Interviewer: What is the target, and where is its site?

Designer: It is a SnoaL-like domain-containing protein. Helices, strands and loops form the site, offering our nanobody both hydrophobic and charged side chains.

Interviewer: The target sequence is: MHEAREYYRAIDSHAYDDLSELLDPAFVHYRPDRTIEGREGFVEFMREKRPMKDTSHEVRTVYEADEGVAVRGRLLDSEGEALFGFVDVFEFSTAGIAAIYTYSR

The starting nanobody is: QWQLVESGGGLVQAGGSLRLSCTASGFTSPILLMGWYRQTAGNEREWVAFILINGRRTYADSVKGRFTISRDNAKNTVYLQMNSLKPEDTAVYYCAANDIDSYWFPFYWGQGTPVTVSS

This is the structural model for those sequences.
């Protein structure tokens, strides 16, 4: 739970060193149509490639299980207005966040 | 499969106006962002304007007050009304879009529509 909230804080505040420290070196980000493999590739992508960097994540509900964490939330624009909803499913290793599966609505 | 179809480019004298349009089709998820970039020979594409799914609009400083972006959600079409055109606005204008499943990833791009502003 704490690591999941720190993940969003790090992204939204552009704290990419903090983001890197949260992730397993072999971190994988899964979406239905494409995947970003590797911590370094993901962090560089978030730093350099995102078309919108002034968004923020609103955490609405956190679901905890022994196997991982699911977060239901919304992406907000720069004024705090909702853009769309998402669910992120987090998997952990001893080294940090090992995988995230993202679904948007 | 997705498609972005642009229209409305052409030749216009300085001080004149053009209206560009871009229609999106074949996207299976809601379109988060539609907008415009422009490119001159030998240069990188320059951002011009975005309109977001919630209706928020943003503009590059160089076009603010002269260009207006708008969106018809029923038609999945974005418009760029370009007024008070200057020779510096001469470029190929590209439609750009992301859907909510691809919001971190590089844009989908249209083919481009040329705009020439003569002095």

Designer: Numbering is sequential along each chain, not an antibody scheme. Every structure and binding outcome here is computed, and none is measured.

Interviewer: Does I to Y at position 100 make this nanobody a better binder?

Designer: I100, in CDR3, rests against target F84, S104 and R105, with backbone hydrogen bonds to target R31 and S104. The prediction is a far worse binder, with no reliable pose. Tyrosine is probably too bulky here.

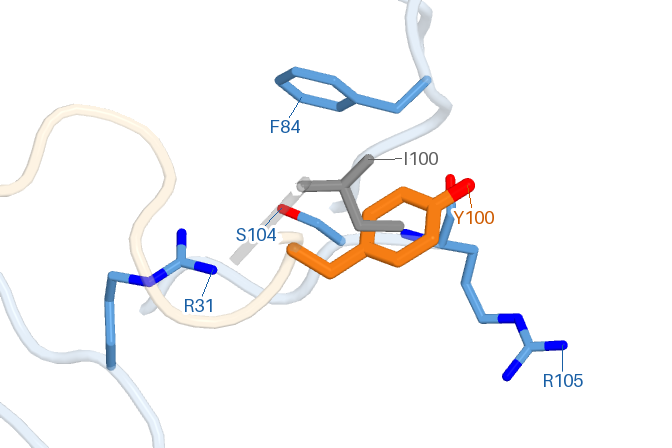
I to Y at position 100, with the old side chain gray, the new orange, and target R31, F84, S104 and R105 blue. The close-ups each come from a single predicted structure, whose polar contacts are dashed; some don't hold up in repeat predictions, and the text doesn't count them.

Interviewer: How is affinity affected by L to W at position 32, I to L at 100 and S to E at 102?

Designer: L32 touches target M52, L83 and F84, I100 shares F84, and S102 grazes target R34. Predicted affinity drops sharply. No convincing complex forms, and no single mutation can be blamed.

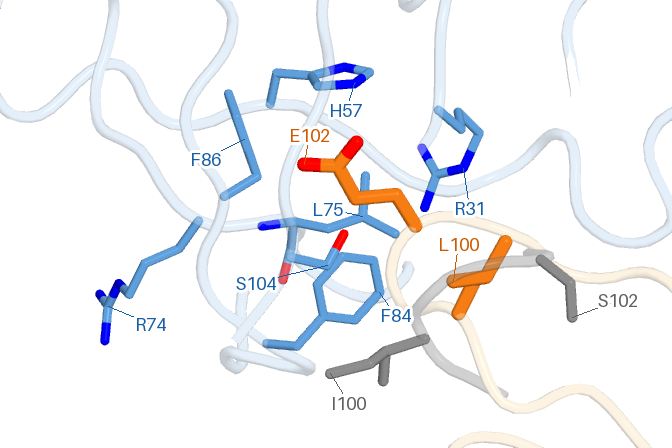
I to L at position 100 and S to E at 102, overlaid on the incumbent's pose near target R31, L75 and F84.

Interviewer: Is binding increased, decreased or unchanged by N to L at position 98?

Designer: N98 only brushes target P51. Computed binding is about unchanged. Leucine settles against P51 and binder Y108 against target R34, apparently to little effect. The starting design remains the incumbent.

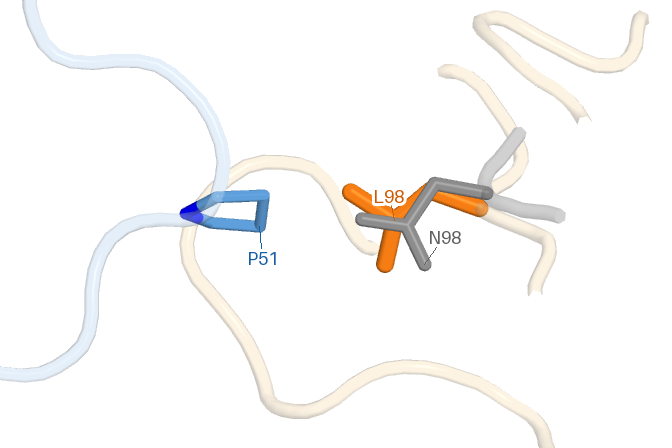
N to L at position 98, beside target P51.

Interviewer: If the incumbent acquires Y to L at position 103, which way does binding move?

Designer: Y103 lies against target R31, L75 and F84. Binding is expected to move steeply downward. The candidate has no trustworthy pose, perhaps because branched leucine fits poorly where a flat ring sits.

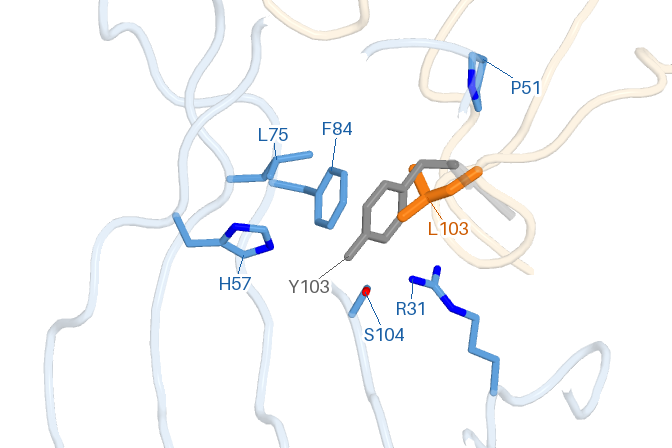
Y to L at position 103, among target R31, L75 and F84.

Interviewer: Would I to F at position 100, Y to E at 103 and W to T at 104 hurt binding?

Designer: I100 and Y103 share target F84, while W104 contacts target H29, F42, F45, M46 and R50. Yes, they're predicted to hurt badly, leaving the placement uncertain. Altering three hydrophobic contacts together probably disrupts the interface's core.

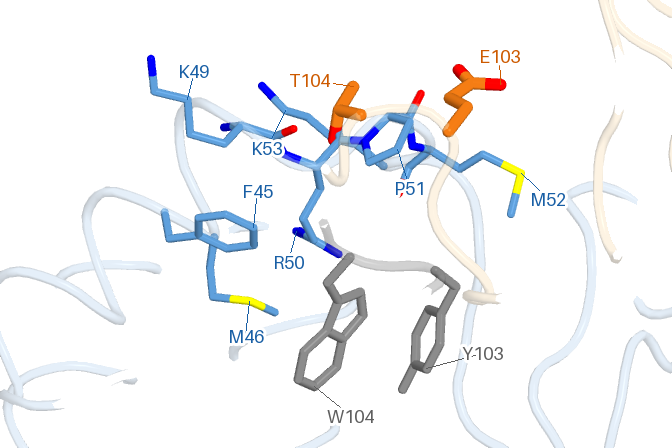
W to T at position 104 and Y to E at 103, overlaid on the incumbent's pose near target F45, M46 and R50.

Interviewer: Does the candidate with L to I at position 32 bind more tightly than the incumbent?

Designer: L32, in CDR1, spans target M52, L83 and F84. No, modelled binding is weaker. Isoleucine keeps only F84, suggesting that branching nearer the backbone costs reach across this patch.

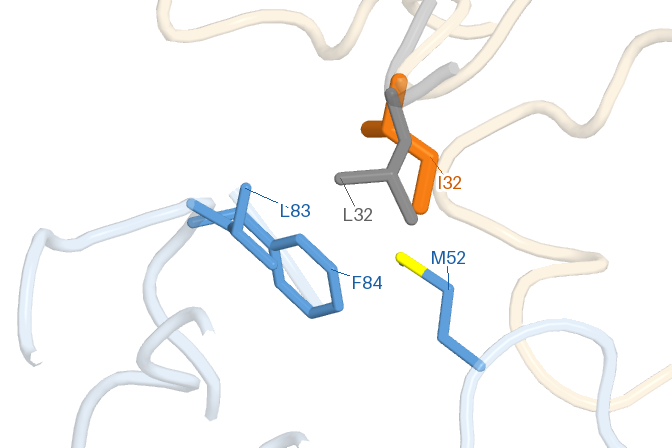
L to I at position 32, with target M52, L83 and F84.

Interviewer: Do I to F at position 53, P to Y at 106 and Y to R at 108 make a better binder?

Designer: I53 touches target L83, P106 touches target F45, and Y108 hydrogen-bonds to target R34. No, a much worse one is predicted, without a dependable pose. The rings may crowd the site, or arginine may repel R34.

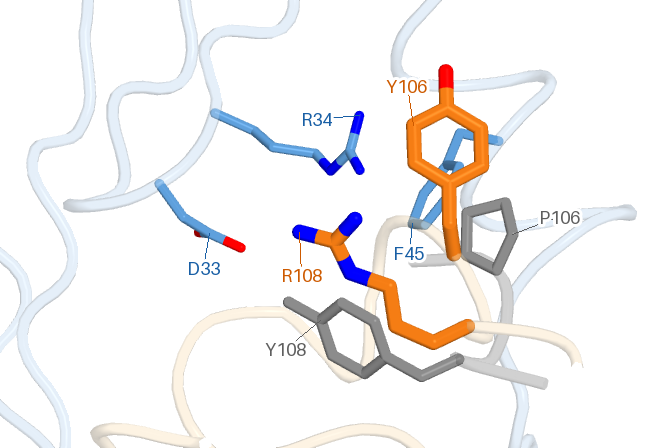
P to Y at position 106 and Y to R at 108, near target D33, R34 and F45.

Interviewer: What happens to affinity with I to Y at position 53 and W to M at 104?

Designer: I53 leans on target L83, and W104 on the group around target F45 and M46. Computed affinity decreases greatly, and no clear binding mode emerges. Added bulk at 53 or the lost ring at 104 could be responsible.

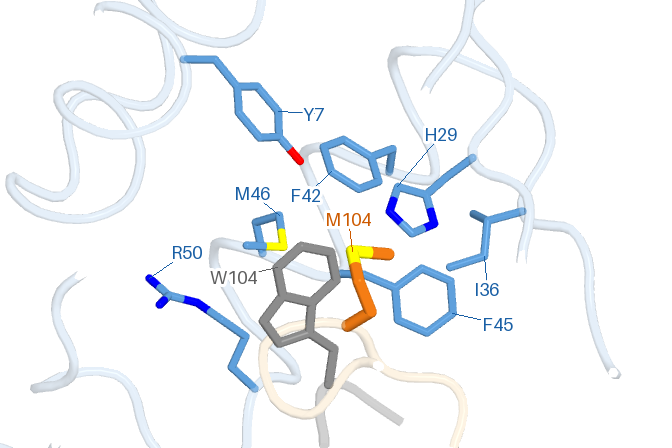
W to M at position 104, among target H29, F42, F45 and M46.

Interviewer: How would you classify N to L at position 98 with F to G at 105?

Designer: N98 skims target P51, and F105 contacts target R31, R34, I36 and F45. Predicted binding is increased, making this the incumbent. L98 meets P51, and G105 makes a backbone hydrogen bond to R31. Binder D101, S102 and P106 gain target P32, D33 and R34 respectively, though Y108 loses its hydrogen bond. Since L98 alone changes little, glycine probably makes the difference, perhaps by letting the loop resettle.

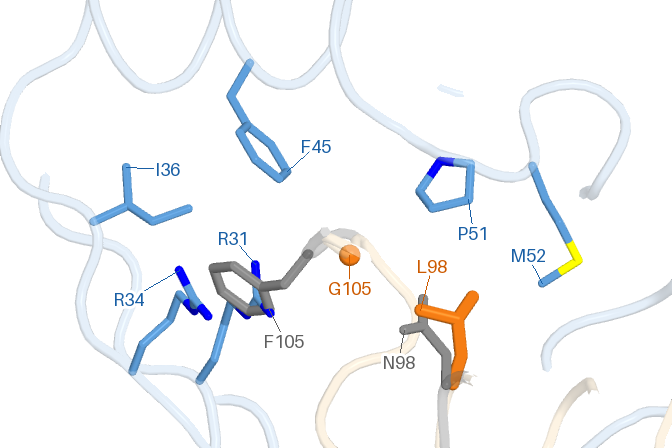
F to G at position 105 and N to L at 98, with target R31, R34, F45 and P51.

Interviewer: Where would binding move with W to Y at position 104?

Designer: W104 now touches target R31, M46, R50 and H57. Upward, the prediction says, and this mutation is kept. Tyrosine contacts target H29, M46, R50 and H57, and hydrogen-bonds to H57. A smaller ring with a hydroxyl seems to suit this partly polar pocket. Binder L52 and L98 also gain target M52.

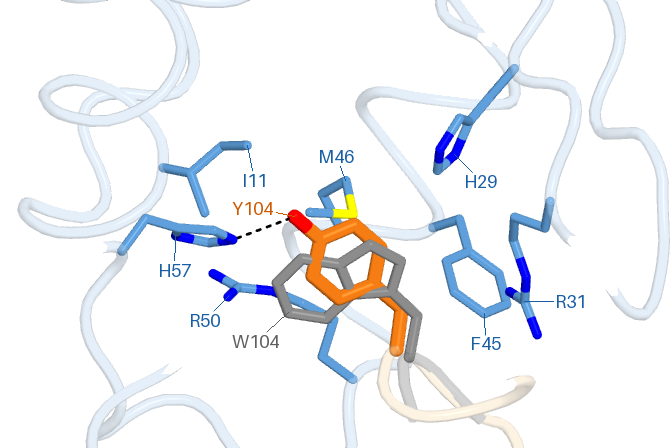
W to Y at position 104, among target H29, M46, R50 and H57.

Interviewer: Would D to E at position 101, Y to Q at 103 and G to D at 105 hurt?

Designer: D101 touches target P32, Y103 covers target L75 and F84, and G105 bonds to target R31. Yes, severe harm is predicted, with no credible pose. Losing the ring or glycine's flexibility could explain it.

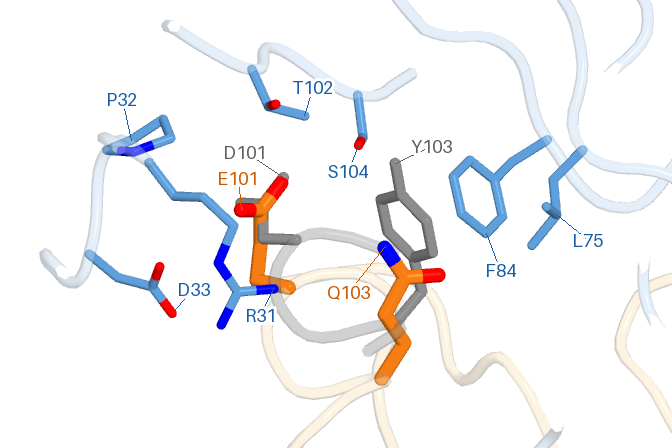
Y to Q at position 103 and D to E at 101, near target P32, L75 and F84.

Interviewer: Is binding tighter with S to R at position 102 and P to A at 106?

Designer: S102 hardly reaches target R31 and D33, while P106 sits against target R34 and F45. No, modelled binding is far weaker. R102 forms a salt bridge with D33, but A106 makes no lasting contact and G105 loses its hydrogen bond. Proline's packing and rigidity may outweigh the new charge pair.

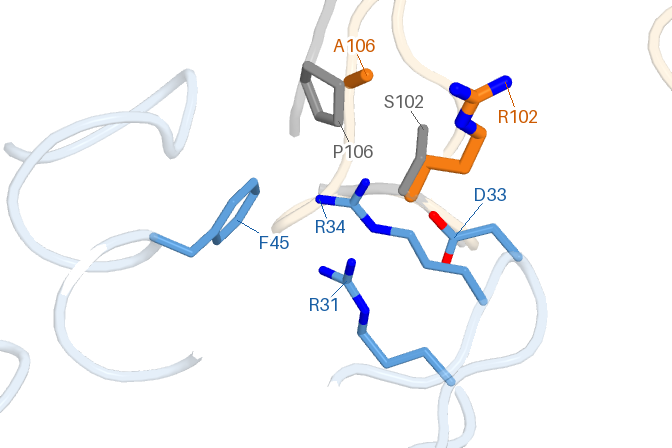
P to A at position 106 and S to R at 102, with target D33, R34 and F45.

Interviewer: Does P to M at position 106 make a better binder?

Designer: That replaces the same proline against target R34 and F45. No, a far worse one is predicted. Methionine holds neither contact, and G105 again loses its bond to target R31, despite gains elsewhere. Proline probably shapes the loop in a way hydrophobicity alone cannot.

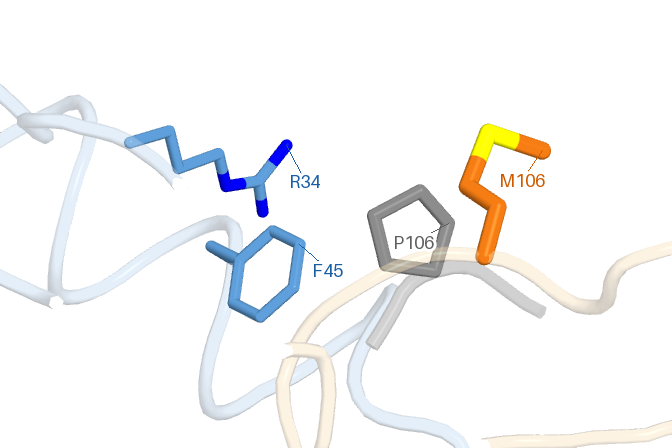
P to M at position 106, beside target R34 and F45.

Interviewer: How does affinity respond to R to I at position 57, D to T at 99 and F to L at 107?

Designer: Binder R57 and D99 have no stable target contacts, and F107 touches target P51. Predicted affinity increases, so all three mutations carry forward. L107 keeps P51, I57 and T99 still make no steady contact, and L98 loses target M52. The contacts don't explain the gain.

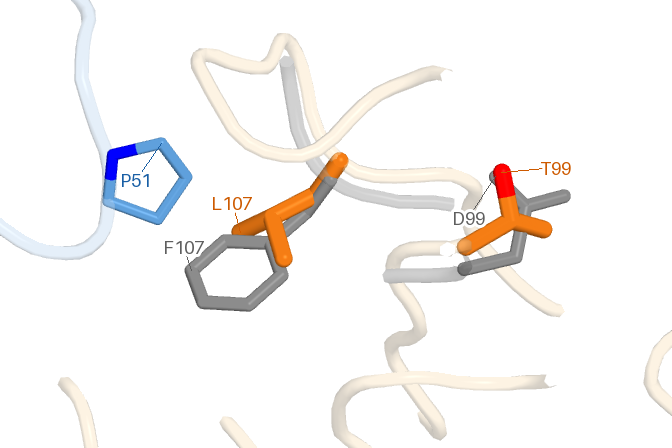
F to L at position 107 and D to T at 99, with target P51.

Interviewer: Is binding increased, decreased or unchanged by G to D at position 105 alone?

Designer: G105 has that backbone hydrogen bond to target R31. Computed binding is greatly decreased. Aspartate loses the bond and forms a salt bridge with target R34, but sits near the negative target D33. Repulsion and reduced backbone freedom are plausible causes.

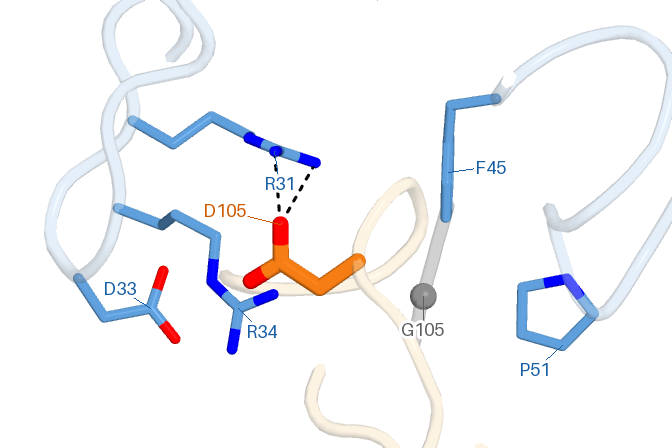
G to D at position 105, near target R31, D33 and R34.

Interviewer: Which way would binding go with I to V at position 100 and Y to G at 103?

Designer: I100 contacts target F84, S104 and R105, and Y103 contacts target L75 and F84. Downward, by prediction. Valine keeps that packing, though its backbone bonds to target R31 instead of S104. G103 scarcely reaches the target, and G105 loses its hydrogen bond. The missing ring is a likely cause, but it isn't isolated.

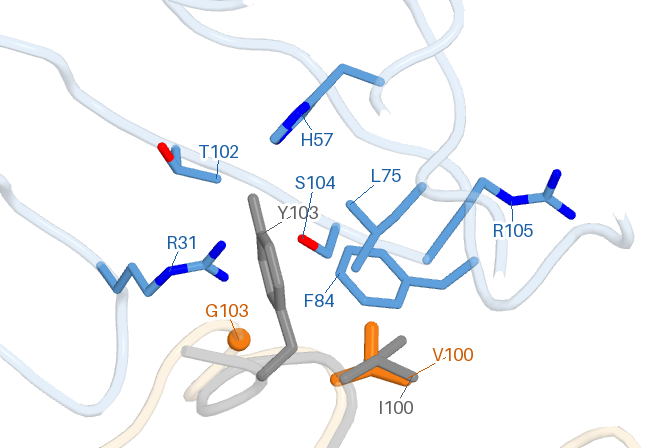
I to V at position 100 and Y to G at 103, with target R31, L75, F84 and S104.

Interviewer: Which design comes out best overall?

Designer: The one carrying I57, L98, T99, Y104, G105 and L107. It is predicted to bind far better than the start, with a confidently modelled interface: QWQLVESGGGLVQAGGSLRLSCTASGFTSPILLMGWYRQTAGNEREWVAFILINGRITYADSVKGRFTISRDNAKNTVYLQMNSLKPEDTAVYYCAALTIDSYYGPLYWGQGTPVTVSS

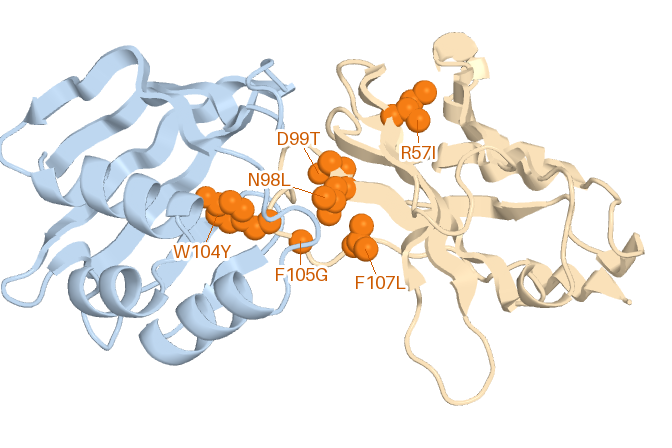
The whole final complex, with the target pale blue, the binder pale orange, and side chains that differ from the start as orange spheres.

Interviewer: What does this target want from a binder?

Designer: The predictions favor closely fitted hydrophobic side chains around target F84: leucine at binder position 32, isoleucine at 100 and tyrosine at 103. In CDR2, L52 and I53 cover target L83, while N54 hydrogen-bonds to target D77 and A82. In CDR3, they favor tyrosine at 104 to bond with target H57, glycine at 105 for a backbone bond to target R31, and proline at 106 against target R34 and F45. Leucines at 98 and 107 cover target P51, though neither shows a benefit alone.

They disfavor a large ring at 100, isoleucine at 32, removing the ring at 103, aspartate at 105 and replacing P106, even when a candidate gains a salt bridge.